Tuning a nanobody against an ABM domain protein

Our target is an ABM domain-containing protein from Actinomycetes. The site combines a helical face, a stretch of beta strand and the loop that connects them.

Here is the target: MVMSMHWAEATPEQYDTVRDAVRWEEIPAAGGQMHVAWFDAQGLHVTDVWESQQAFETFFAERLAPAIQKAGITGAPDTSFHPLHRRHIAPDVSGAA

And here is the starting binder, a nanobody of 122 residues: QVQLVESGGGMVQPGGSLRLSCAASGFTFSNYIMSWVRRAPGKGPEWVSTIFGGSDLTYYADSVKGRFTISRDNAKNTLYLQMNSLKPEDTALYYCARGMPFNTSSRGSAHWGQGTQVTVSS

Predicted complex (target, then binder):
């Protein structure tokens, strides 16, 4: 499953606060496979790959949502799920950038 | 365009029940997390409940747990809120929202409907 999220109100500093609190790079989410995040004039954009929609929803409810609340991020992350057509990662790409 | 149209509000006595509906169009409803948000007179928006599209996972504000039940019918593109044991403090304009609002002091960029009024008074 591909997850698409857009969050106009989230800032780079707030994203980093949530990442530091949740530590999803050190304590991987069950079923999480890929995470890409970027910012533009429209706010935070995320593209994830998950084993299932339920795996993301469990991670969100148990770990992500509490950290978002503490970070004071406002608004509603607009989140949708789509069938994965194809995933490819270059052989030398690993870890966090 | 994304459209969210709430209905089912009204006046009810304390302890009463209401069922709100939200008709969704302009997007693939089953792909999205959906929420209810309310705004009491003179106050900012308060998150009420969230339902995920791919599971029965539901989430509630502490103030409504055990009294309110969120549900959805993906075949009808409709979101529901069953409200039981209503209290005067539940009096608000209730909005259907796409996404899961956090720390909301305003709508922000979220897709919200126009709201349906719920009034609980004796």
């Amino acid at each position: 499953m591909v997850m698409s999220m857009h969050w106009a109100e989230a800032t780079p500093e707030q994203y980093d606060t949530v990442r530091d609190a949740v530590r999803w790079e050190e304590i991987p989410a069950a079923g999480g496979q890929m995470h890409v995040a970027w910012f533009d004039a429209q706010g935070l954009h995320v593209t994830d790959v998950w084993e299932s929609q339920q795996a993301f929803e469990t991670f969100f409810a148990e770990r992500l949502a509490p950290a978002i609340q503490k970070a004071g991020i406002t608004g509603a992350p607009d989140t949708s799920f789509h069938p994965l057509h194809r995933r490819h990662i270059a052989p030398d790409v690993s870890g966090a950038a | 365009q994304v459209q969210l149209v709430e209905s089912g509000g009204g006046m009810v006595q304390p302890g009463g029940s209401l069922r709100l509906s939200c008709a969704a169009s302009g997007f693939t409803f089953s792909n999205y997390i959906m929420s209810w948000v309310r705004r009491a007179p003179g106050k900012g928006p308060e998150w009420v409940s969230t339902i995920f599209g791919g599971s029965d996972l539901t989430y509630y504000a502490d103030s409504v747990k055990g009294r309110f039940t969120i549900s959805r019918d993906n075949a009808k593109n409709t979101l529901y809120l069953q409200m039981n044991s209503l209290k005067p403090e539940d009096t608000a304009l209730y909005y259907c929202a796409r996404g899961m609002p956090f720390n909301t002091s305003s709508r922000g960029s979220a897709h919200w409907g126009q709201g349906t009024q719920v009034t609980v008074s004796s």

All structures here are computed, so every effect on binding is a prediction, not a measurement. Residues are numbered sequentially along each chain, without an antibody scheme.

At the outset, the binder's CDR1 lies along target T79 to F81, CDR2 meets the helix around target E57, and CDR3 reaches between helix and loop. Each trial builds on the running best, initially this design.

We begin with two CDR3 changes, R98→T and R107→N. Binder R98 forms a salt bridge with target D78, while R107 only grazes target E9. Binding-wise, the variant is predicted to be impaired, and we set it aside. It has no reliable docked position. Losing the charge pair is a plausible cause, though the changes are not tested separately.

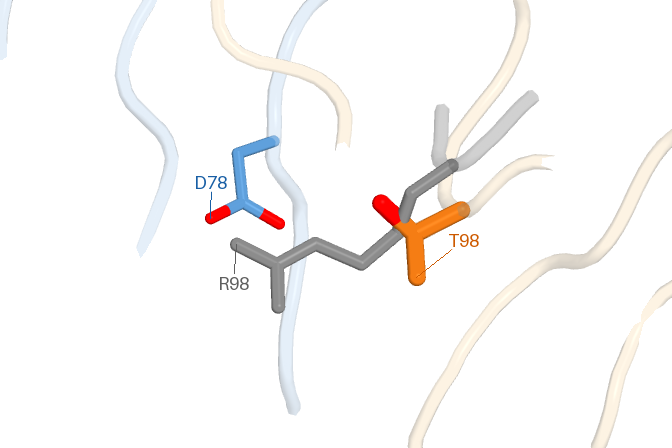
Binder R98→T beside target D78, with the old side chain gray, the new one orange and target residues blue. In every panel, a dashed line is a polar contact in that particular model; the description keeps to bonds found in a majority of the models.

Next come G54→N and R98→K. The backbone of binder G54, in CDR2, hydrogen bonds to target Q54 and E57, and R98 has its salt bridge. The bottom line is poorer predicted binding, with no dependable placement. Lysine keeps the positive charge, so either arginine's shape matters too, or position 54 needs glycine, or both.

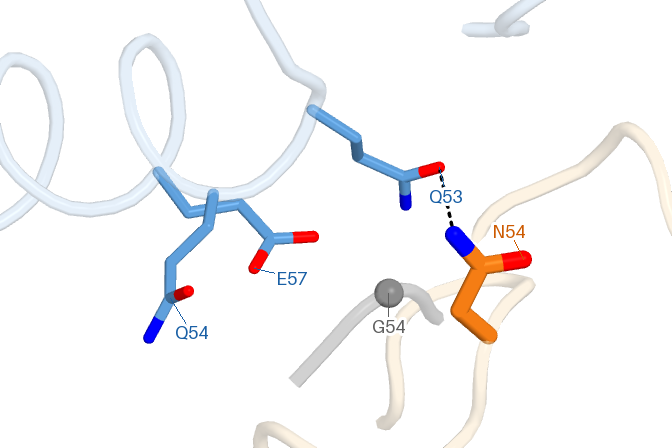
Binder G54→N with target Q53, Q54 and E57.

Now take F52→A with F102→R. Binder F52, in CDR2, rests on target E57 and F60. F102, in CDR3, nestles among target W7, F60, A65, I68, Q69 and P77, with a backbone bond to G75. Modelled binding under this pair is impaired, and the arrangement is uncertain. Stripping away both rings while bringing a charge to a greasy patch is probably costly.

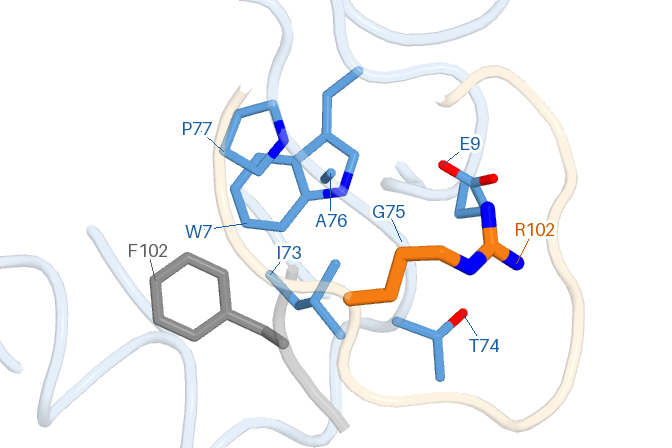
Binder F102→R, laid onto the earlier pose, with target W7, E9 and I73 to P77.

What about F102→I alone, in that same hydrophobic patch? Under this change, the interface is expected to become weaker, so the starting design stays. No trustworthy complex emerges to explain why, but being hydrophobic is apparently not enough in this setting.

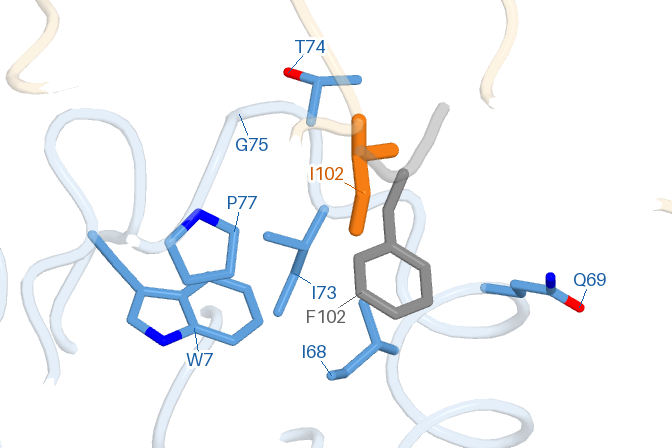
Binder F102→I with target W7, I68, Q69 and P77.

Further along CDR3 we try S109→F. The serine hydrogen bonds to target E9 through both side chain and backbone. Predicted binding improves over the running best, and we keep the change. The ring lies against target A76, while binder N31 gains a hydrogen bond to target H82 and loses one to the F81 backbone. Covering a small nonpolar surface may favor a somewhat different seating of the nanobody.

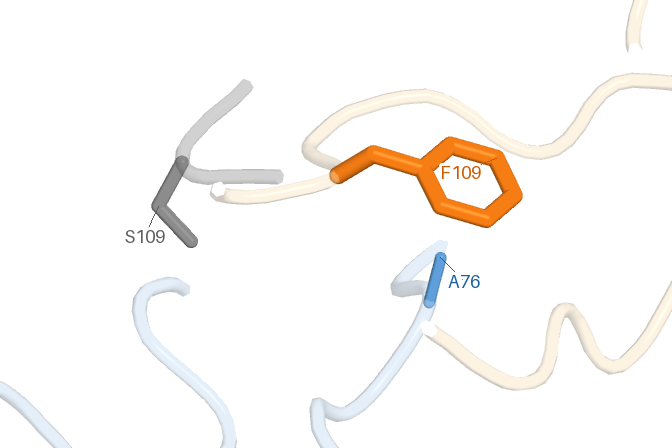
Binder S109→F with target A76, the old binder laid onto the new pose.

Then comes S105→G, at a CDR3 position with no consistent target contact. In binding terms, the variant is computed to be improved, and it carries forward. The glycine only brushes target T74. Elsewhere, binder F52 picks up target F56, and S55 takes over from binder Y59 in bonding to target E57. Glycine may let the loop settle more comfortably, though its own contacts explain little.

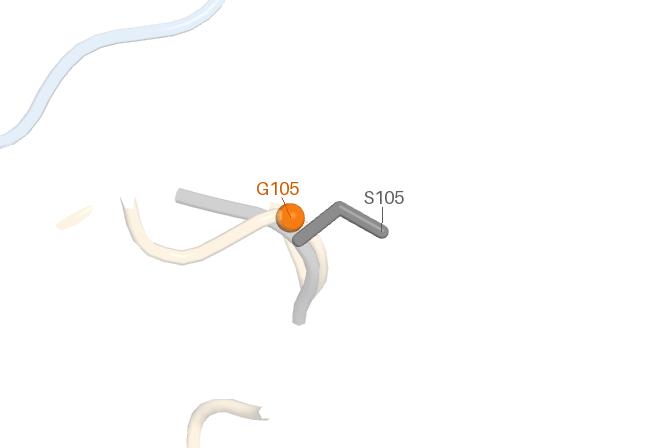
Binder S105→G, with no target residue near enough to draw.

On this background we revisit F102→I. The phenylalanine now touches target W7, F60, I68, G75 and P77, and its backbone bonds to Q69 and G75. The verdict is much poorer predicted binding. Isoleucine keeps most of those neighbors but loses target F60 and the backbone bonds, suggesting that the shorter, branched side chain fits badly with the loop as it stands.

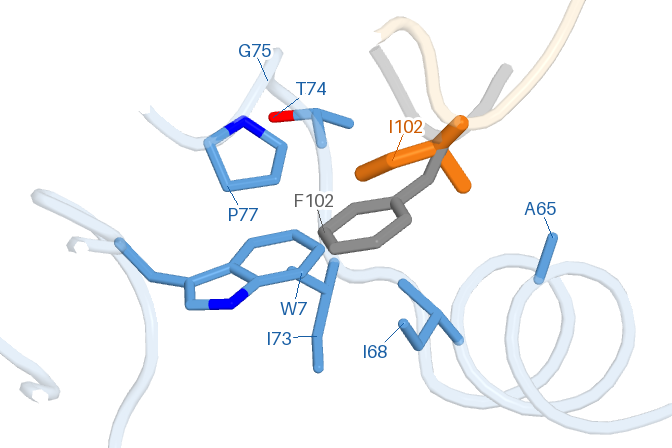
Binder F102→I with target W7, A65, I68, G75 and P77.

We move to CDR1 for N31→W. The asparagine pairs backbone to backbone with target F81 and hydrogen bonds to H82. Binding to the target is predicted to be severely impaired. Tryptophan leans on target F81, H82 and P83, but those bonds vanish, as does the backbone pairing of binder I33 with target T79. The bulky ring seems to pull CDR1 out of alignment with the strand.

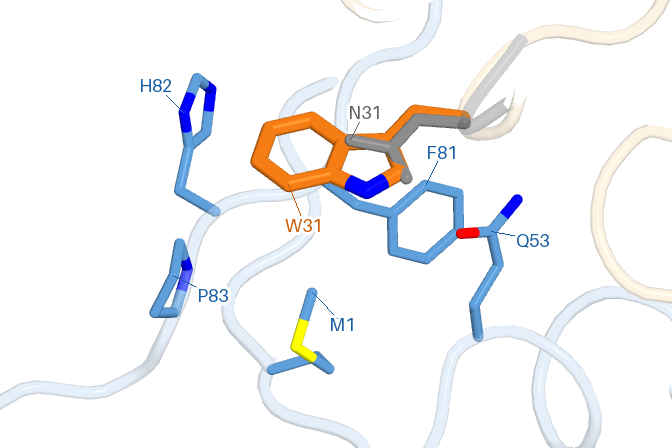
Binder N31→W with target F81, H82 and P83, the old binder laid onto the new pose.

Next is F52→R, where the binder's ring lies against target F56 and E57. The modelled interface becomes far weaker, with no convincing pose. You might hope for a salt bridge to E57, but this part of the helix probably needs aromatic packing more.

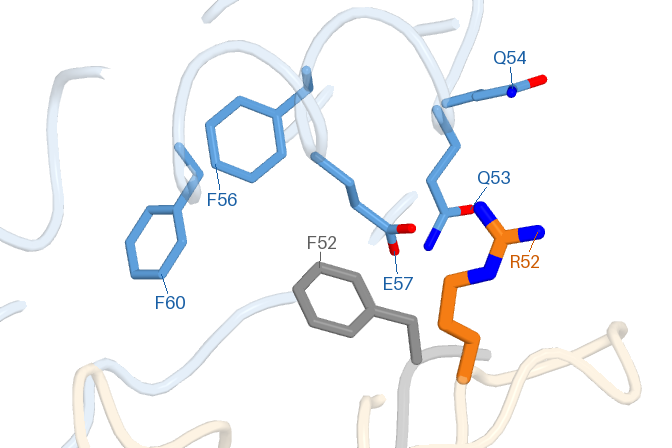
Binder F52→R with target F56, E57 and F60.

Consider G108→T, at a CDR3 glycine that just skims target E9 and A76. Predicted binding deteriorates sharply versus the running best, and the nanobody cannot be placed reliably. Such light contacts hardly explain that; perhaps the loop needs glycine's small size or backbone freedom.

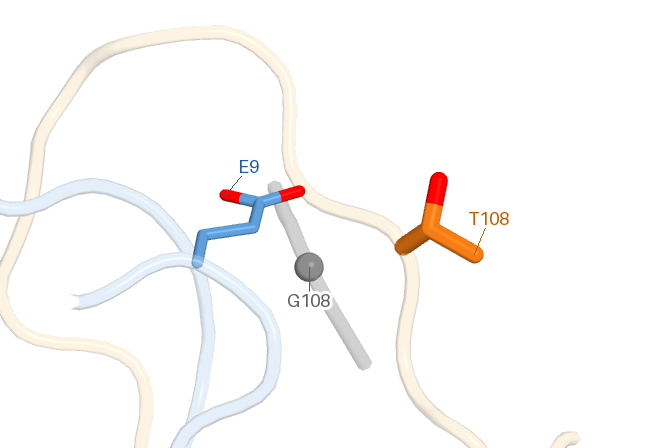
Binder G108→T with target E9.

In CDR2 we try G54→T. By now this glycine makes only glancing contact with target Q53. Binding-wise, the variant is predicted to be greatly impaired, and its position is unresolved. Together with the earlier asparagine variant, this suggests a turn with little tolerance for a side chain.

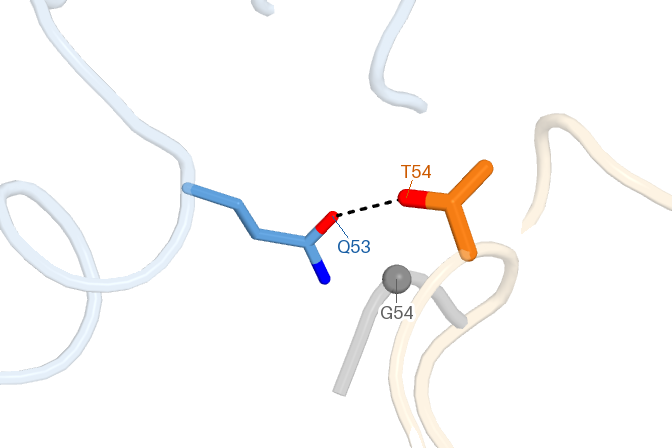
Binder G54→T with target Q53.

Now we pair N31→I with R107→M. Binder N31 bonds to target F81 and H82, while R107 lightly touches target E9, G75 and A76. The upshot is far poorer computed binding, without a credible complex. Isoleucine cannot make asparagine's side-chain hydrogen bond, which may matter, but either change could be responsible.

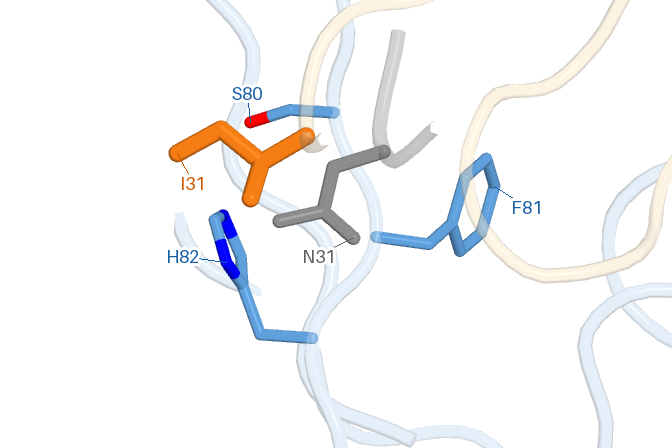
Binder N31→I with target S80, F81 and H82.

The next trial combines I33→V and P101→A. Binder I33 rests on target T79 and pairs with its backbone; P101, in CDR3, grazes target F60, G75 and A76. Predicted binding to the target is improved, and both changes stay. Valine preserves the T79 contacts, and alanine just brushes A76. Binder M100 gains packing on target P77 and T79, and R107 gains a backbone bond to target T74, while F102 lets go of target G75 and P77. CDR3 appears to resettle, though we cannot credit either change alone.

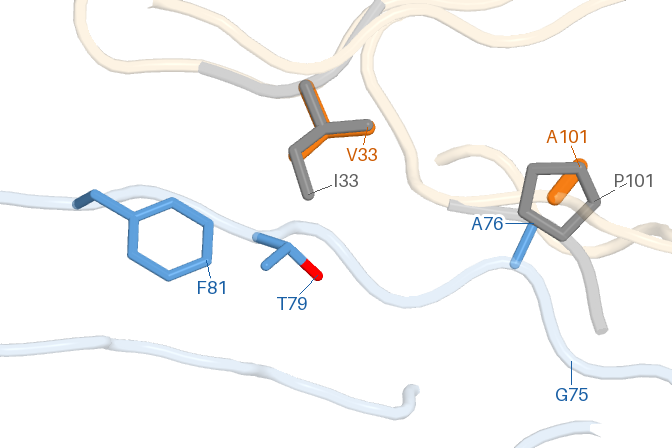
Binder I33→V and P101→A with target G75, A76, T79 and F81.

Then we have S55→G with F109→S. Binder S55 hydrogen bonds to target E57, and F109 covers target A76. Under these changes, the interface is expected to become much weaker. The restored serine finds target H6, W7, A8 and the D78 backbone, but G55 makes no lasting contact, and binder R107 loses its bond to target T74. The new contacts apparently cannot repay those losses.

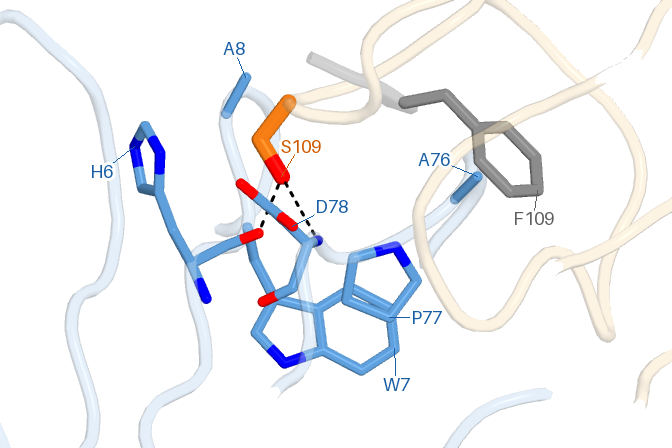
Binder F109→S with target H6, W7, A8, A76 and D78, the old binder laid onto the new pose.

Now take D56→G with F102→I. Binder D56, in CDR2, has no steady partner, and F102 sits against target W7, F60, A65, I68 and Q69. Modelled binding improves over the running best, and we keep both. Isoleucine gives up W7, holds the others and makes a backbone bond to Q69, while binder N103 bonds to the backbone of target I73. Remember that F102→I fared worse twice before. The altered CDR3 may now accommodate it, or D56→G may supply the gain, perhaps by removing a negative charge near target E57.

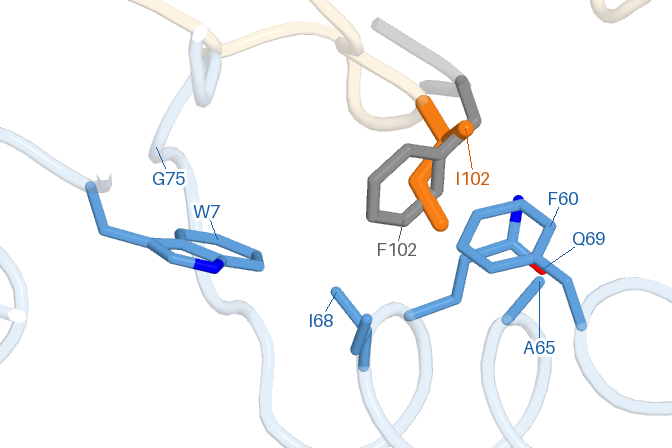
Binder F102→I with target W7, F60, A65, I68 and Q69.

Next are F52→N and M100→W. Binder F52 now contacts target F56, E57, F60 and F81. M100 tucks against target M5, F60, P77 and T79, pairing with the P77 backbone. For binding, the prediction is a heavily impaired variant, with no settled pose. Asparagine probably underfills one hydrophobic space, tryptophan may overfill the other, and either could suffice.

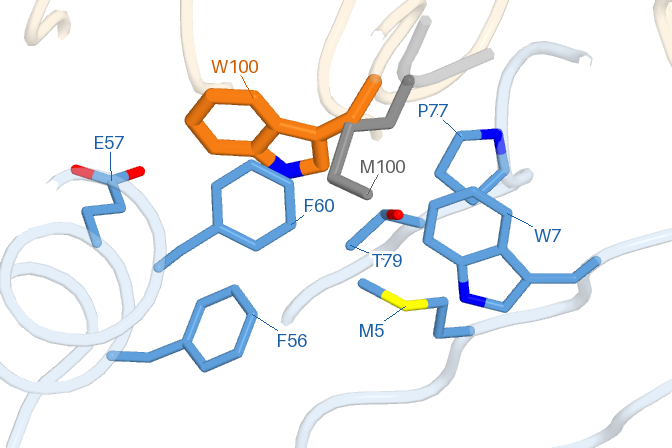
Binder M100→W with target M5, F60, P77 and T79.

What about F109→L, where the binder's ring covers target A76? The bottom line is much poorer predicted binding. Leucine still reaches A76, and binder Y59 gains target A61, but binder R107 loses a backbone bond to target A76. The flat ring may support the neighboring loop in a way leucine cannot.

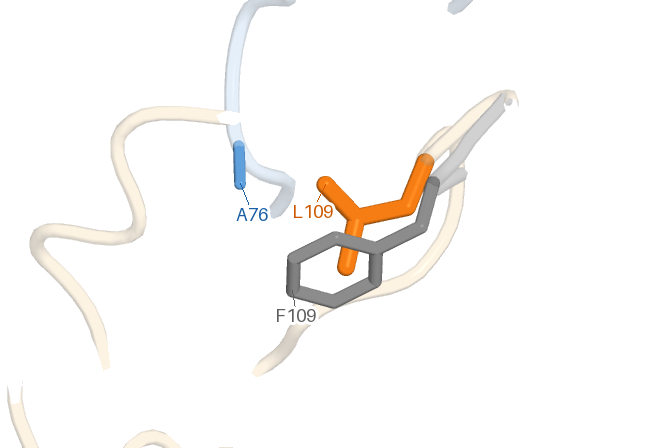
Binder F109→L with target A76.

We turn to I102→G with S106→R. Binder I102 lies against target F60, A65, I68 and Q69, while S106 skims target T74 and G75. Computed binding to the target is strongly impaired. G102 has no stable contact, and the arginine merely brushes T74. Binder N103 and R107 lose bonds to the target loop, although binder T104 gains one. Emptying the hydrophobic patch is the likeliest cause, but it is not isolated here.

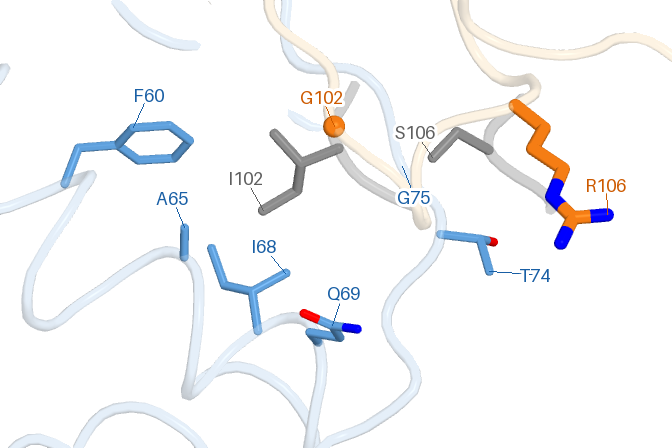
Binder I102→G and S106→R with target F60, A65, I68, Q69, T74 and G75.

Back in CDR2, we try Y59→N. The tyrosine rests on target F60 and A65. Predicted binding deteriorates versus the running best, so tyrosine stays. Asparagine makes no consistent contact, probably because it is too short and polar to cover that surface.

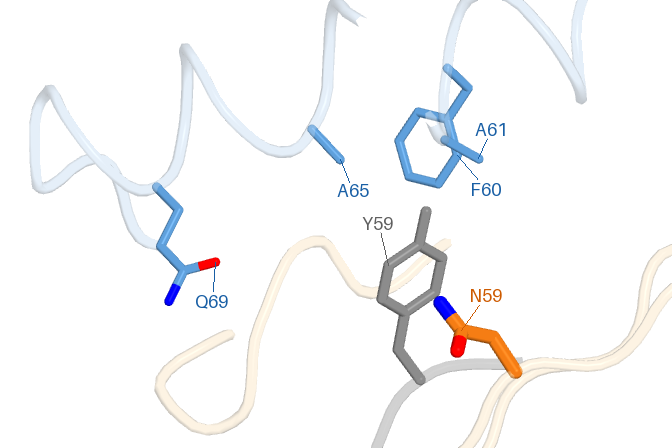
Binder Y59→N with target F60, A61, A65 and Q69.

The overall best therefore carries I33→V, D56→G, P101→A, F102→I, S105→G and S109→F. Its predicted binding is far better than the start's, and its interface is modelled with confidence.

Here is its sequence: QVQLVESGGGMVQPGGSLRLSCAASGFTFSNYVMSWVRRAPGKGPEWVSTIFGGSGLTYYADSVKGRFTISRDNAKNTLYLQMNSLKPEDTALYYCARGMAINTGSRGFAHWGQGTQVTVSS

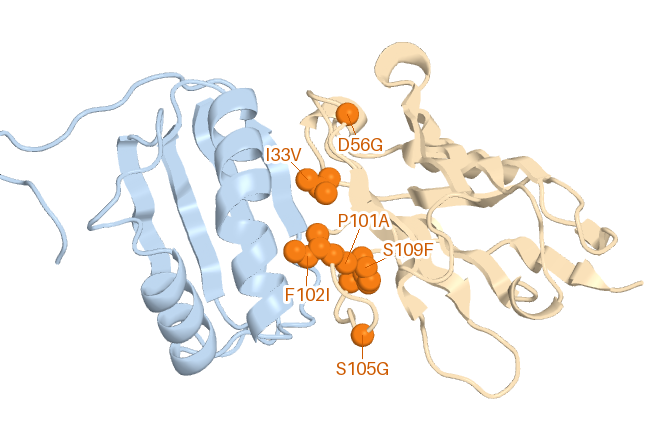
The whole final complex, with the target pale blue, the binder pale orange and side chains that differ from the start as orange spheres.

So what does this target want? Along its strand, the predictions favor backbone pairing supported by modest side chains: binder N31 against target F81 and H82, and binder V33 against target T79. Around target F60, they favor a hydrophobic cluster, with aromatic rings at binder 52 and 59, a flexible methionine at 100, and phenylalanine or isoleucine at 102, depending on the surrounding sequence. The best designs also retain partners for the target's acids, binder R98 for D78 and binder S55 for E57, though neither is tested alone.

At the target loop, the predictions favor a binder with phenylalanine at 109, glycine at 105, and N103 and R107 placed to hydrogen bond with the target's backbone. They argue against bulk at binder 31, charged or tiny residues in the hydrophobic cluster, and replacing the glycines at 54 and 108, however little those seem to touch.